The target is Activator of Hsp90 ATPase homologue 1/2-like C-terminal domain-containing protein.

Target sequence: MKKVKFTVAIDAPREKVWNVLWNDDTYKKWTSVFSEGSKAVSDWKEGSKIHFLDANNNGMYSMISKYVDNETMNFTHIGNIKNGEEQPQDETTQSWSGCTENYLLTDASGGTLLSVEMDMTEEFINYFNEKFPLALDFVKKLAEA

Starting binder sequence: QFFNSPLYLAFYLPFMTLEELKELKEEQYEKLRSLERRLRDGEDRERVEERIKDAEEIIEIVKKRIEKREAEQ

Folding the sequences together gives this model.
């Protein structure tokens, strides 16, 4: 498992970028670069669970481990969801539980610098070196519109 | 059956059981066959070709993980 980082400069204020990232309608758009029909379900506060689901309600549940409005959204991944239900952790899920996916917005030259830092298996690094810039470009386009 | 987002496969692929990996591979081949059929039928060529490329990349990643898991047994 390696820690990887992706960045994009966006000509929009942090609040607008934040809303594009996490509002349901725009979340589905920029994440469609990876998969169709993705959604995130949460109370959207630090310490809350978040469910990352596909169209079949299968997915992953995580903890929002840090939340600073318009600045920081950190996820710590916990386990699997099957048919909308959180699965109990077992030896396998305990092996990858605690992997992180962290989003940071900072002010930069009248706009926003978006950084994403996450754990990733080596097998996917080349795939995401191609795909993540496309997803972040979609965030940029949505925020600048 | 599996959460198909590559974004989340990147976290748990190394920890999937051999049975789970083989099931995921089968699902990706089914998706590929469906996409190839749509391509032959002339539907949405550019978009379908992009989806085919994605499926093929994911299949290659999964196959390499299966090989690695089998070598560990």
């Amino acid at each position: 498992m390696k820690k990887v980082k992706f960045t994009v400069a966006i000509d929009a204020p942090r609040e607008k970028v934040w809303n594009v990232l996490w509002n349901d309608d725009t979340y589905k758009k920029w994440t469609s670069v990876f998969s169709e029909g993705s959604k995130a379900v949460s109370d959207w506060k630090e310490g809350s669970k978040i469910h990352f689901l596909d169209a079949n309600n299968n997915g992953m549940y995580s903890m929002i481990s840090k939340y600073v409005d318009n600045e920081t959204m950190n996820f710590t991944h916990i386990g699997n969801i099957k048919n909308g239900e959180e699965q109990p952790q077992d030896e396998t899920t305990q092996s990858w539980s605690g992997c992180t996916e962290n989003y940071l917005l900072t002010d930069a030259s009248g706009g926003t610098l978006l950084s994403v830092e996450m754990d990733m298996t080596e097998e996917f690094i080349n795939y995401f070196n191609e795909k993540f810039p496309l997803a972040l470009d979609f965030v940029k386009k949505l925020a600048e519109a | 059956q599996f959460f198909n987002s590559p974004l989340y496969l990147a976290f748990y692929l190394p920890f999937m059981t051999l049975e789970e990996l083989k099931e995921l591979k089968e699902e990706q081949y089914e998706k590929l066959r469906s996409l190839e059929r749509r391509l032959r039928d002339g539907e949405d060529r550019e978009r379908v070709e992009e989806r085919i490329k994605d499926a093929e990349e994911i299949i290659e990643i999964v196959k390499k993980r299966i090989e690695k898991r089998e070598a560990e047994q």

All structures and outcomes here are computed predictions, not measurements.

## Mutant 1

What does Phe15Leu do in the binder's first helix?

Prediction: Computed binding goes down against the starting design, our first baseline. Phe15 touches target Met1, Ser95 and Trp96. Leucine keeps only Trp96 and adds Thr92, suggesting that a broad ring covers this patch better.

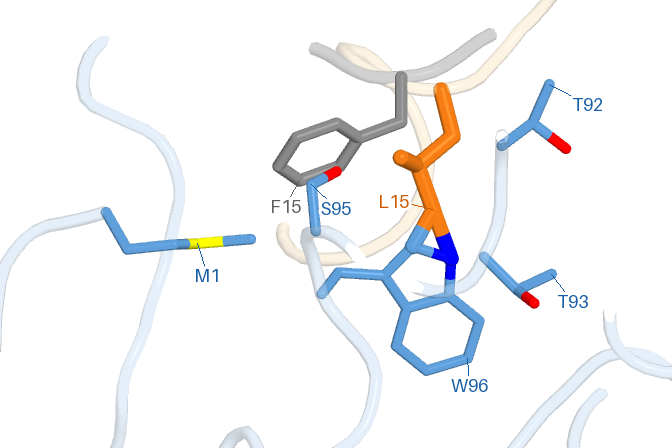
Phe15Leu near target Met1 and Trp96, with the old side chain gray, the new orange and target residues blue. In every panel, a dashed line is a polar contact in that particular model; the description keeps to bonds found in a majority of the models.

## Mutant 2

What happens with Ser5Gln, Pro6Met, Phe15Thr and Arg51Asn together?

Prediction: The modelled interface deteriorates sharply, leaving no reliable placement. Pro6 had touched target Phe34 and Tyr127, Phe15 target Trp96, and Arg51 target Glu36. No single replacement can be blamed.

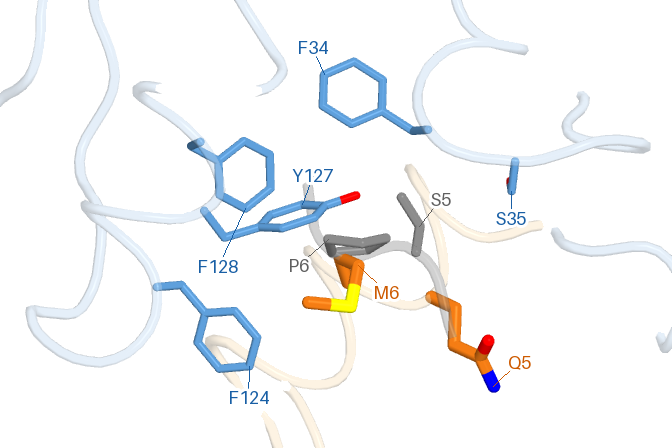
Pro6Met and Ser5Gln near target Phe34, Ser35 and Tyr127.

## Mutant 3

How does Ile61Gln fare in the binder's third helix?

Prediction: It is predicted to weaken binding greatly. Ile61 rests against target Glu123 and Phe124, where a polar amide probably substitutes poorly. The mutant's position is uncertain.

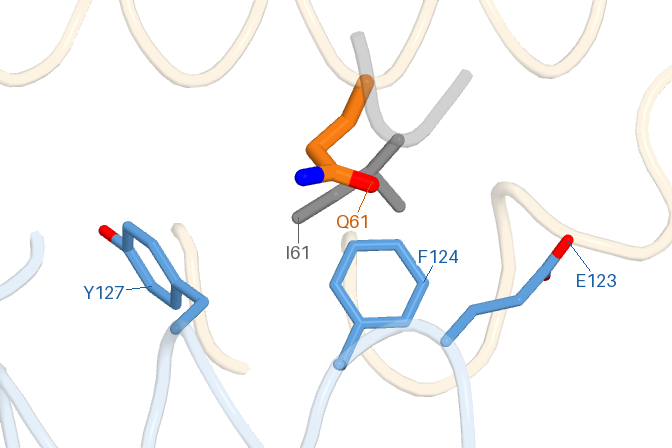
Ile61Gln near target Glu123 and Phe124.

## Mutant 4

What about a positive charge there, Ile61Lys?

Prediction: Computed binding goes down steeply, without a dependable bound structure. Lysine could attract target Glu123, but that apparently cannot replace isoleucine's fit against target Phe124.

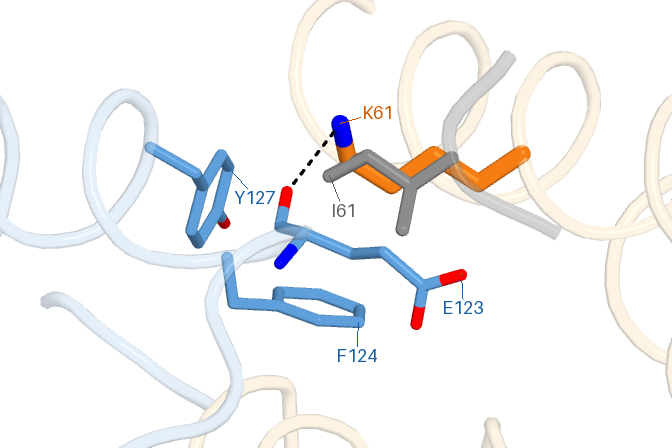
Ile61Lys beside target Glu123 and Phe124.

## Mutant 5

What follows from Arg47Asn with Ile61Tyr?

Prediction: The mutant is predicted to bind far more weakly and cannot be placed reliably. Losing Arg47's salt bridge to target Glu36 may matter, as may added bulk near target Phe124.

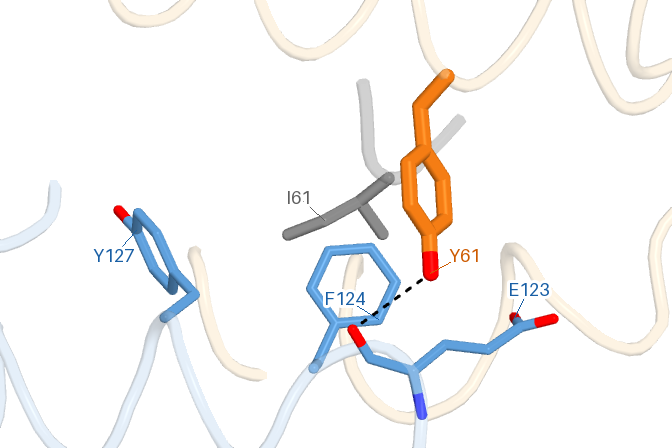
Ile61Tyr near target Phe124 and Tyr127.

## Mutant 6

How do Phe3Tyr, Asn4Asp, Leu7Gly and Glu57Thr act together?

Prediction: The modelled interface deteriorates. Leu7 nestles among target Phe34, Met118, Phe128 and Phe132, while glycine only grazes that area. The emptied hydrophobic pocket is a plausible cause, though Tyr3 and Thr57 also shed contacts.

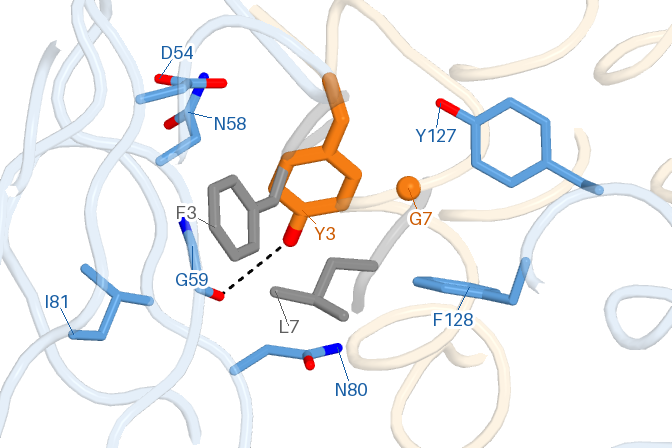
Phe3Tyr and Leu7Gly with target Asn58, Gly59 and Phe128.

## Mutant 7

What comes of Leu7Phe, Tyr8His, Glu57Lys and Ile61Arg?

Prediction: They are predicted to weaken binding severely, with no trustworthy placement. Earlier mutants cast suspicion on losing Ile61, although Tyr8's contacts with target Phe52 and Met60 are also at stake.

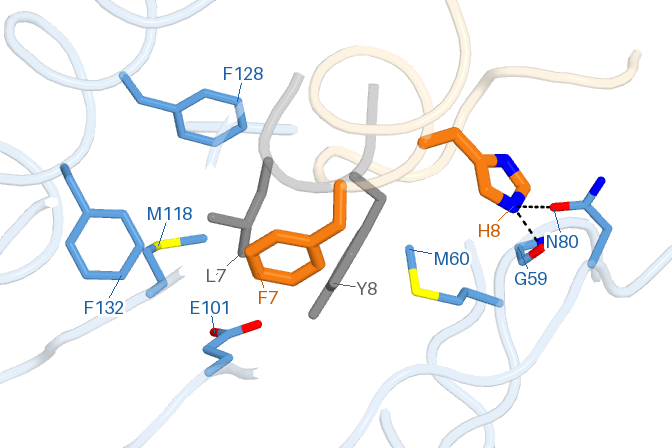
Leu7Phe and Tyr8His near target Met60, Met118 and Phe128.

## Mutant 8

What if only Phe3Tyr and Leu7Phe are made?

Prediction: Computed binding is essentially unchanged, and the baseline stays. Tyr3 hydrogen-bonds to the backbone of target Ile81, and Phe7 adds target Glu101. Position 3 loses target Asp54 and Met60, perhaps offsetting these gains.

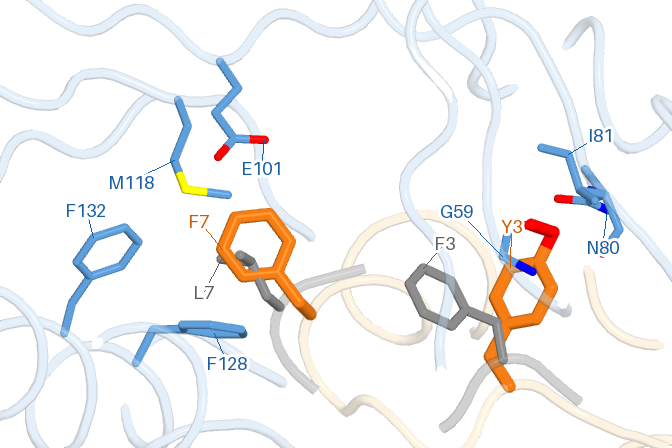
Phe3Tyr and Leu7Phe with target Ile81, Glu101 and Phe132.

## Mutant 9

How does Phe3Tyr fare with Glu50Met?

Prediction: The modelled interface improves, making this the baseline. In the binder's opening loop, Tyr3 touches target Asp54, Asn58 and Gly59. Met50, like the glutamate, only brushes target Lys131. Arg51 gains a hydrogen bond to target Val33's backbone, but the contacts offer no clear explanation.

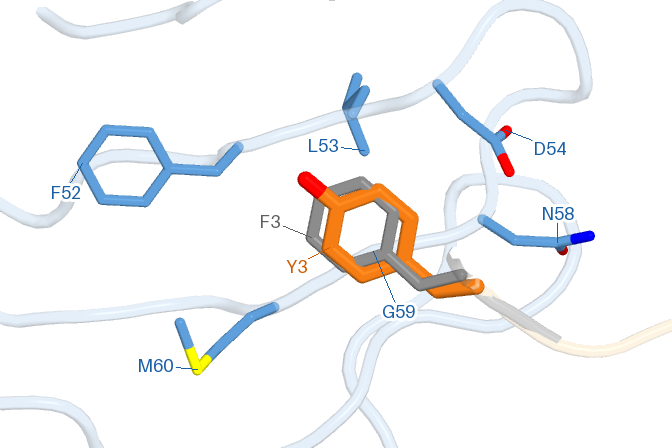
Phe3Tyr beside target Asp54, Asn58 and Gly59.

## Mutant 10

What do Phe11Leu and Arg51Tyr do?

Prediction: The mutant is predicted to bind more tightly, and both replacements are kept. Leu11 trades target Met118 and Asp119 for Met1 and Trp96. Tyr51 gives up the salt bridge to target Glu36 but still lies against it. Met50 now meets target Val33, so better overall packing may contribute.

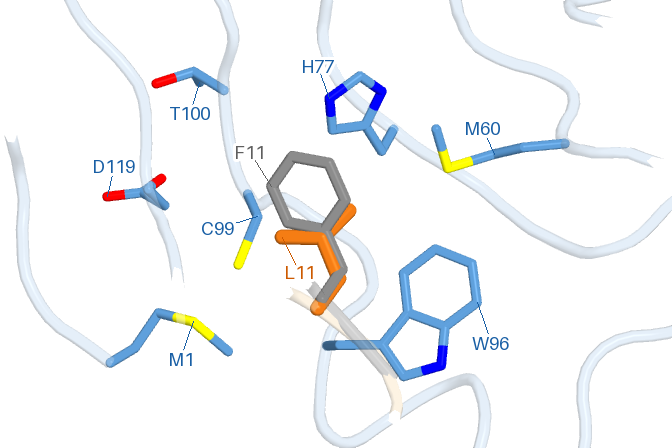
Phe11Leu among target Met1, His77 and Trp96.

## Mutant 11

What results from Gln1Thr, Leu7Phe, Leu9Asn and Pro14Thr?

Prediction: Computed binding goes down sharply. The binder shifts, positions 9 and 14 leave target Phe124 and Thr121, and Ala10 loses its backbone hydrogen bond to that threonine. Polar replacements may have unseated the first helix.

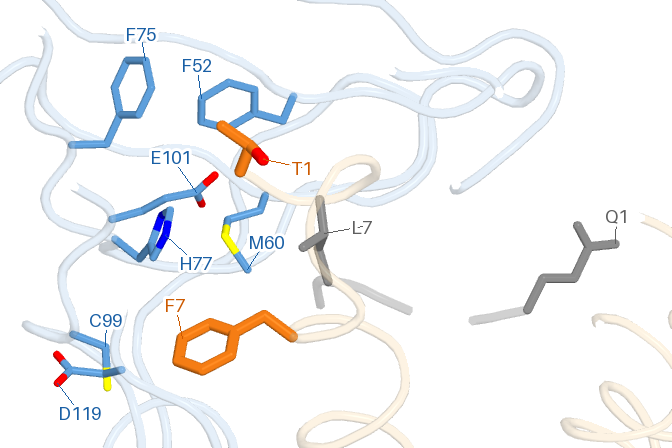
Leu7Phe and Gln1Thr near target Phe52, Met60 and Glu101.

## Mutant 12

How does the binder respond to Tyr3Asn and Leu13Tyr?

Prediction: It is predicted to bind more weakly. Asn3 loses target Asp54 and Met60, while Tyr13 retains leucine's partners, target Glu123 and Phe124. The missing ring at position 3 seems the likelier cause, though it is not isolated.

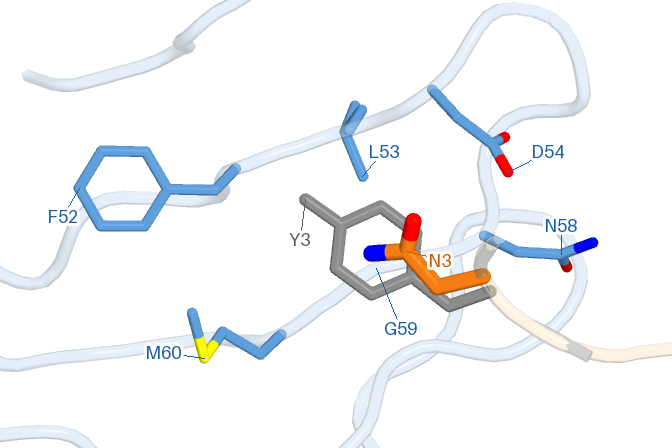
Tyr3Asn near target Asp54, Asn58 and Met60.

## Mutant 13

What is the effect of Tyr12Ser in the first helix?

Prediction: Computed binding goes up, giving a new baseline. Tyrosine leaned on target Thr92 and Trp96; serine instead hydrogen-bonds to Trp96. Phe15 gains packing and a backbone hydrogen bond with target Thr92, suggesting that the smaller side chain lets the helix settle closer.

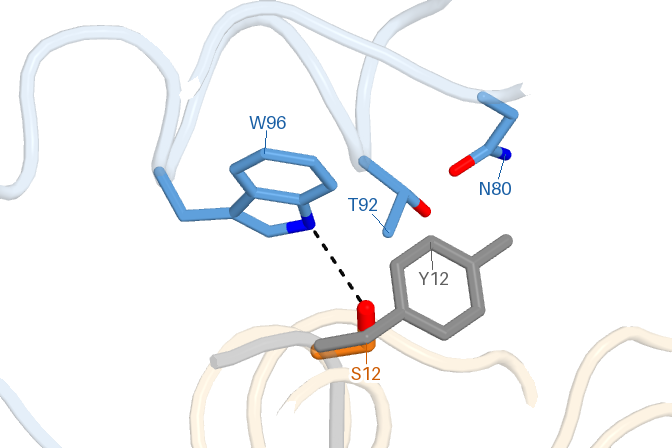
Tyr12Ser beside target Thr92 and Trp96.

## Mutant 14

What if Leu11Phe and Tyr51Arg restore the original residues?

Prediction: Computed binding holds about level, so the baseline stands. The salt bridge to target Glu36 returns, while hydrogen bonds to target Trp96 and Thr92 disappear. The earlier advantage of Leu11 with Tyr51 apparently depends on context.

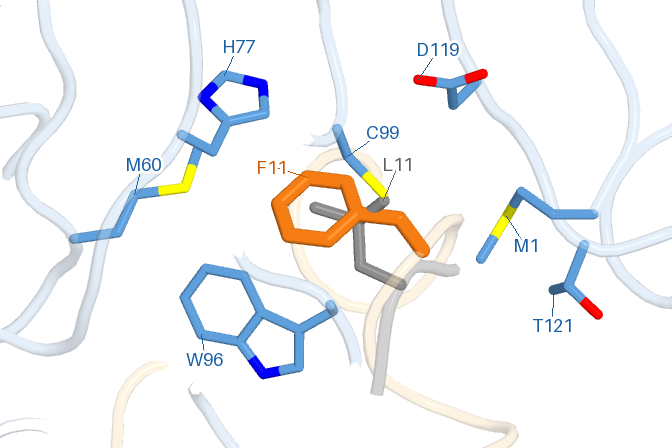
Leu11Phe among target Met60, His77 and Trp96.

## Mutant 15

How do Leu7Phe, Leu9Phe, Glu36Gln and Arg69Lys affect the binder?

Prediction: They are predicted to strengthen binding, and all join the baseline. Leu7 had come to touch only target His77 and Met118; Phe7 reaches target Phe34, Glu101, Met118, Phe128 and Phe132. Phe9 stays on target Phe124, and the other replacements make no lasting contact. Filling the aromatic pocket may help, but no mutant tests Phe7 alone.

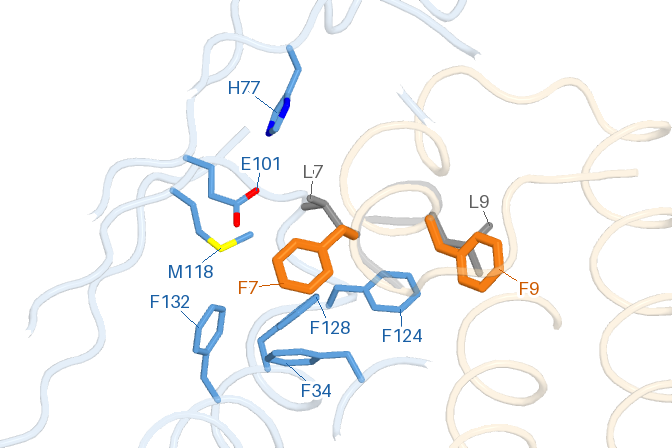
Leu7Phe and Leu9Phe with target Phe34, Phe124, Phe128 and Phe132.

## Mutant 16

What happens when Arg38Tyr accompanies Ile61Lys?

Prediction: The modelled interface deteriorates. Tyr38 loses arginine's salt bridge to target Glu36. Lys61 still touches target Phe124 and hydrogen-bonds to target Glu123's backbone, yet given Mutant 4, either replacement could be responsible.

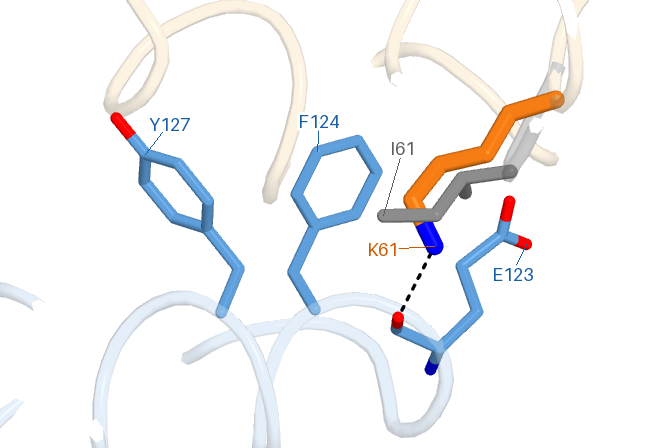
Ile61Lys near target Glu123 and Phe124.

## Mutant 17

What do Asn4Tyr, Pro6Leu, Ala10Leu and Leu11Val bring?

Prediction: Computed binding goes down. Position 4 loses backbone hydrogen bonds to target Ser35 and Asp54, Leu6 loses target Tyr127 and Phe128, and the shorter Val11 misses target Met60, His77 and Cys99. Leu10's added contacts apparently cannot compensate.

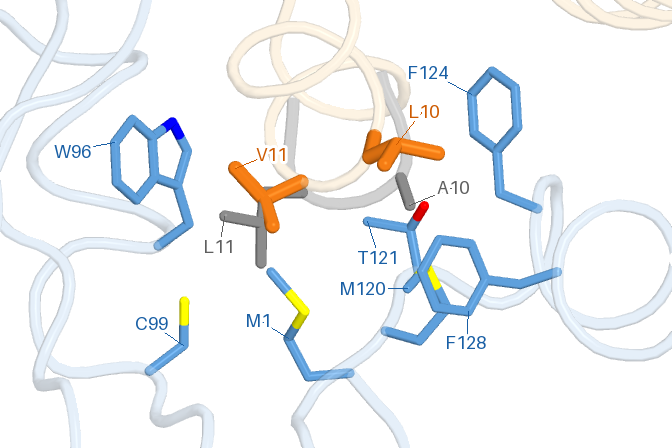
Leu11Val and Ala10Leu near target Trp96, Met120 and Phe124.

## Mutant 18

What does Arg65Gln do in the third helix?

Prediction: The modelled interface is about as good as before, and the baseline keeps Arg65. Glutamine only grazes target Glu123, suggesting that arginine's salt bridge there contributes little.

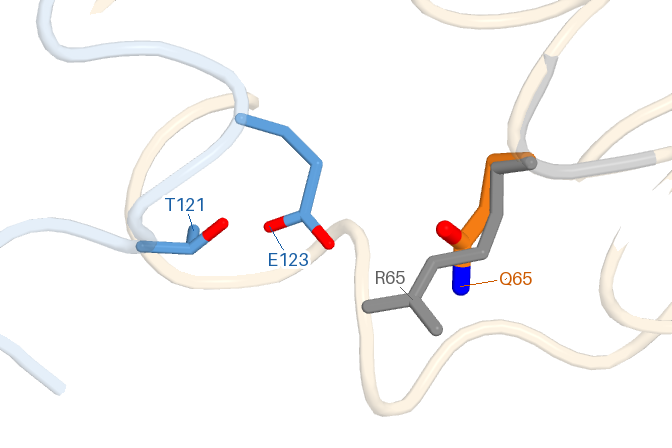
Arg65Gln near target Thr121 and Glu123.

## What the target wants

The best design is Mutant 15, predicted to bind far more tightly than the start. It carries Phe3Tyr, Leu7Phe, Leu9Phe, Phe11Leu, Tyr12Ser, Glu36Gln, Glu50Met, Arg51Tyr and Arg69Lys.

Final binder sequence: QFYNSPFYFALSLPFMTLEELKELKEEQYEKLRSLQRRLRDGEDRERVEMYIKDAEEIIEIVKKRIEKKEAEQ

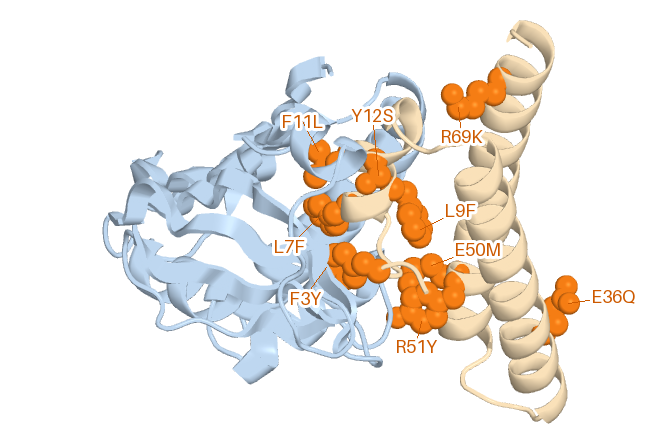
The final complex, with the target pale blue, the binder pale orange and changed side chains as orange spheres.

The predictions favor a largely hydrophobic face on the binder's first helix: Phe7 in the target's aromatic pocket, a nonpolar residue at 9 against target Phe124, leucine or phenylalanine at 11, and Phe15 beside target Trp96. At 12 they prefer small, hydrogen-bonding serine to tyrosine. Elsewhere they favor an aromatic ring at 3 over target Asn58 and Gly59, and Ile61 against target Phe124.

They disfavor polar or charged replacements at 61 and leucine at 15. Evidence from combined replacements also cautions against glycine at 7, valine at 11 and replacing Pro6 or Pro14. The salt bridges from binder positions 51 and 65 appear dispensable.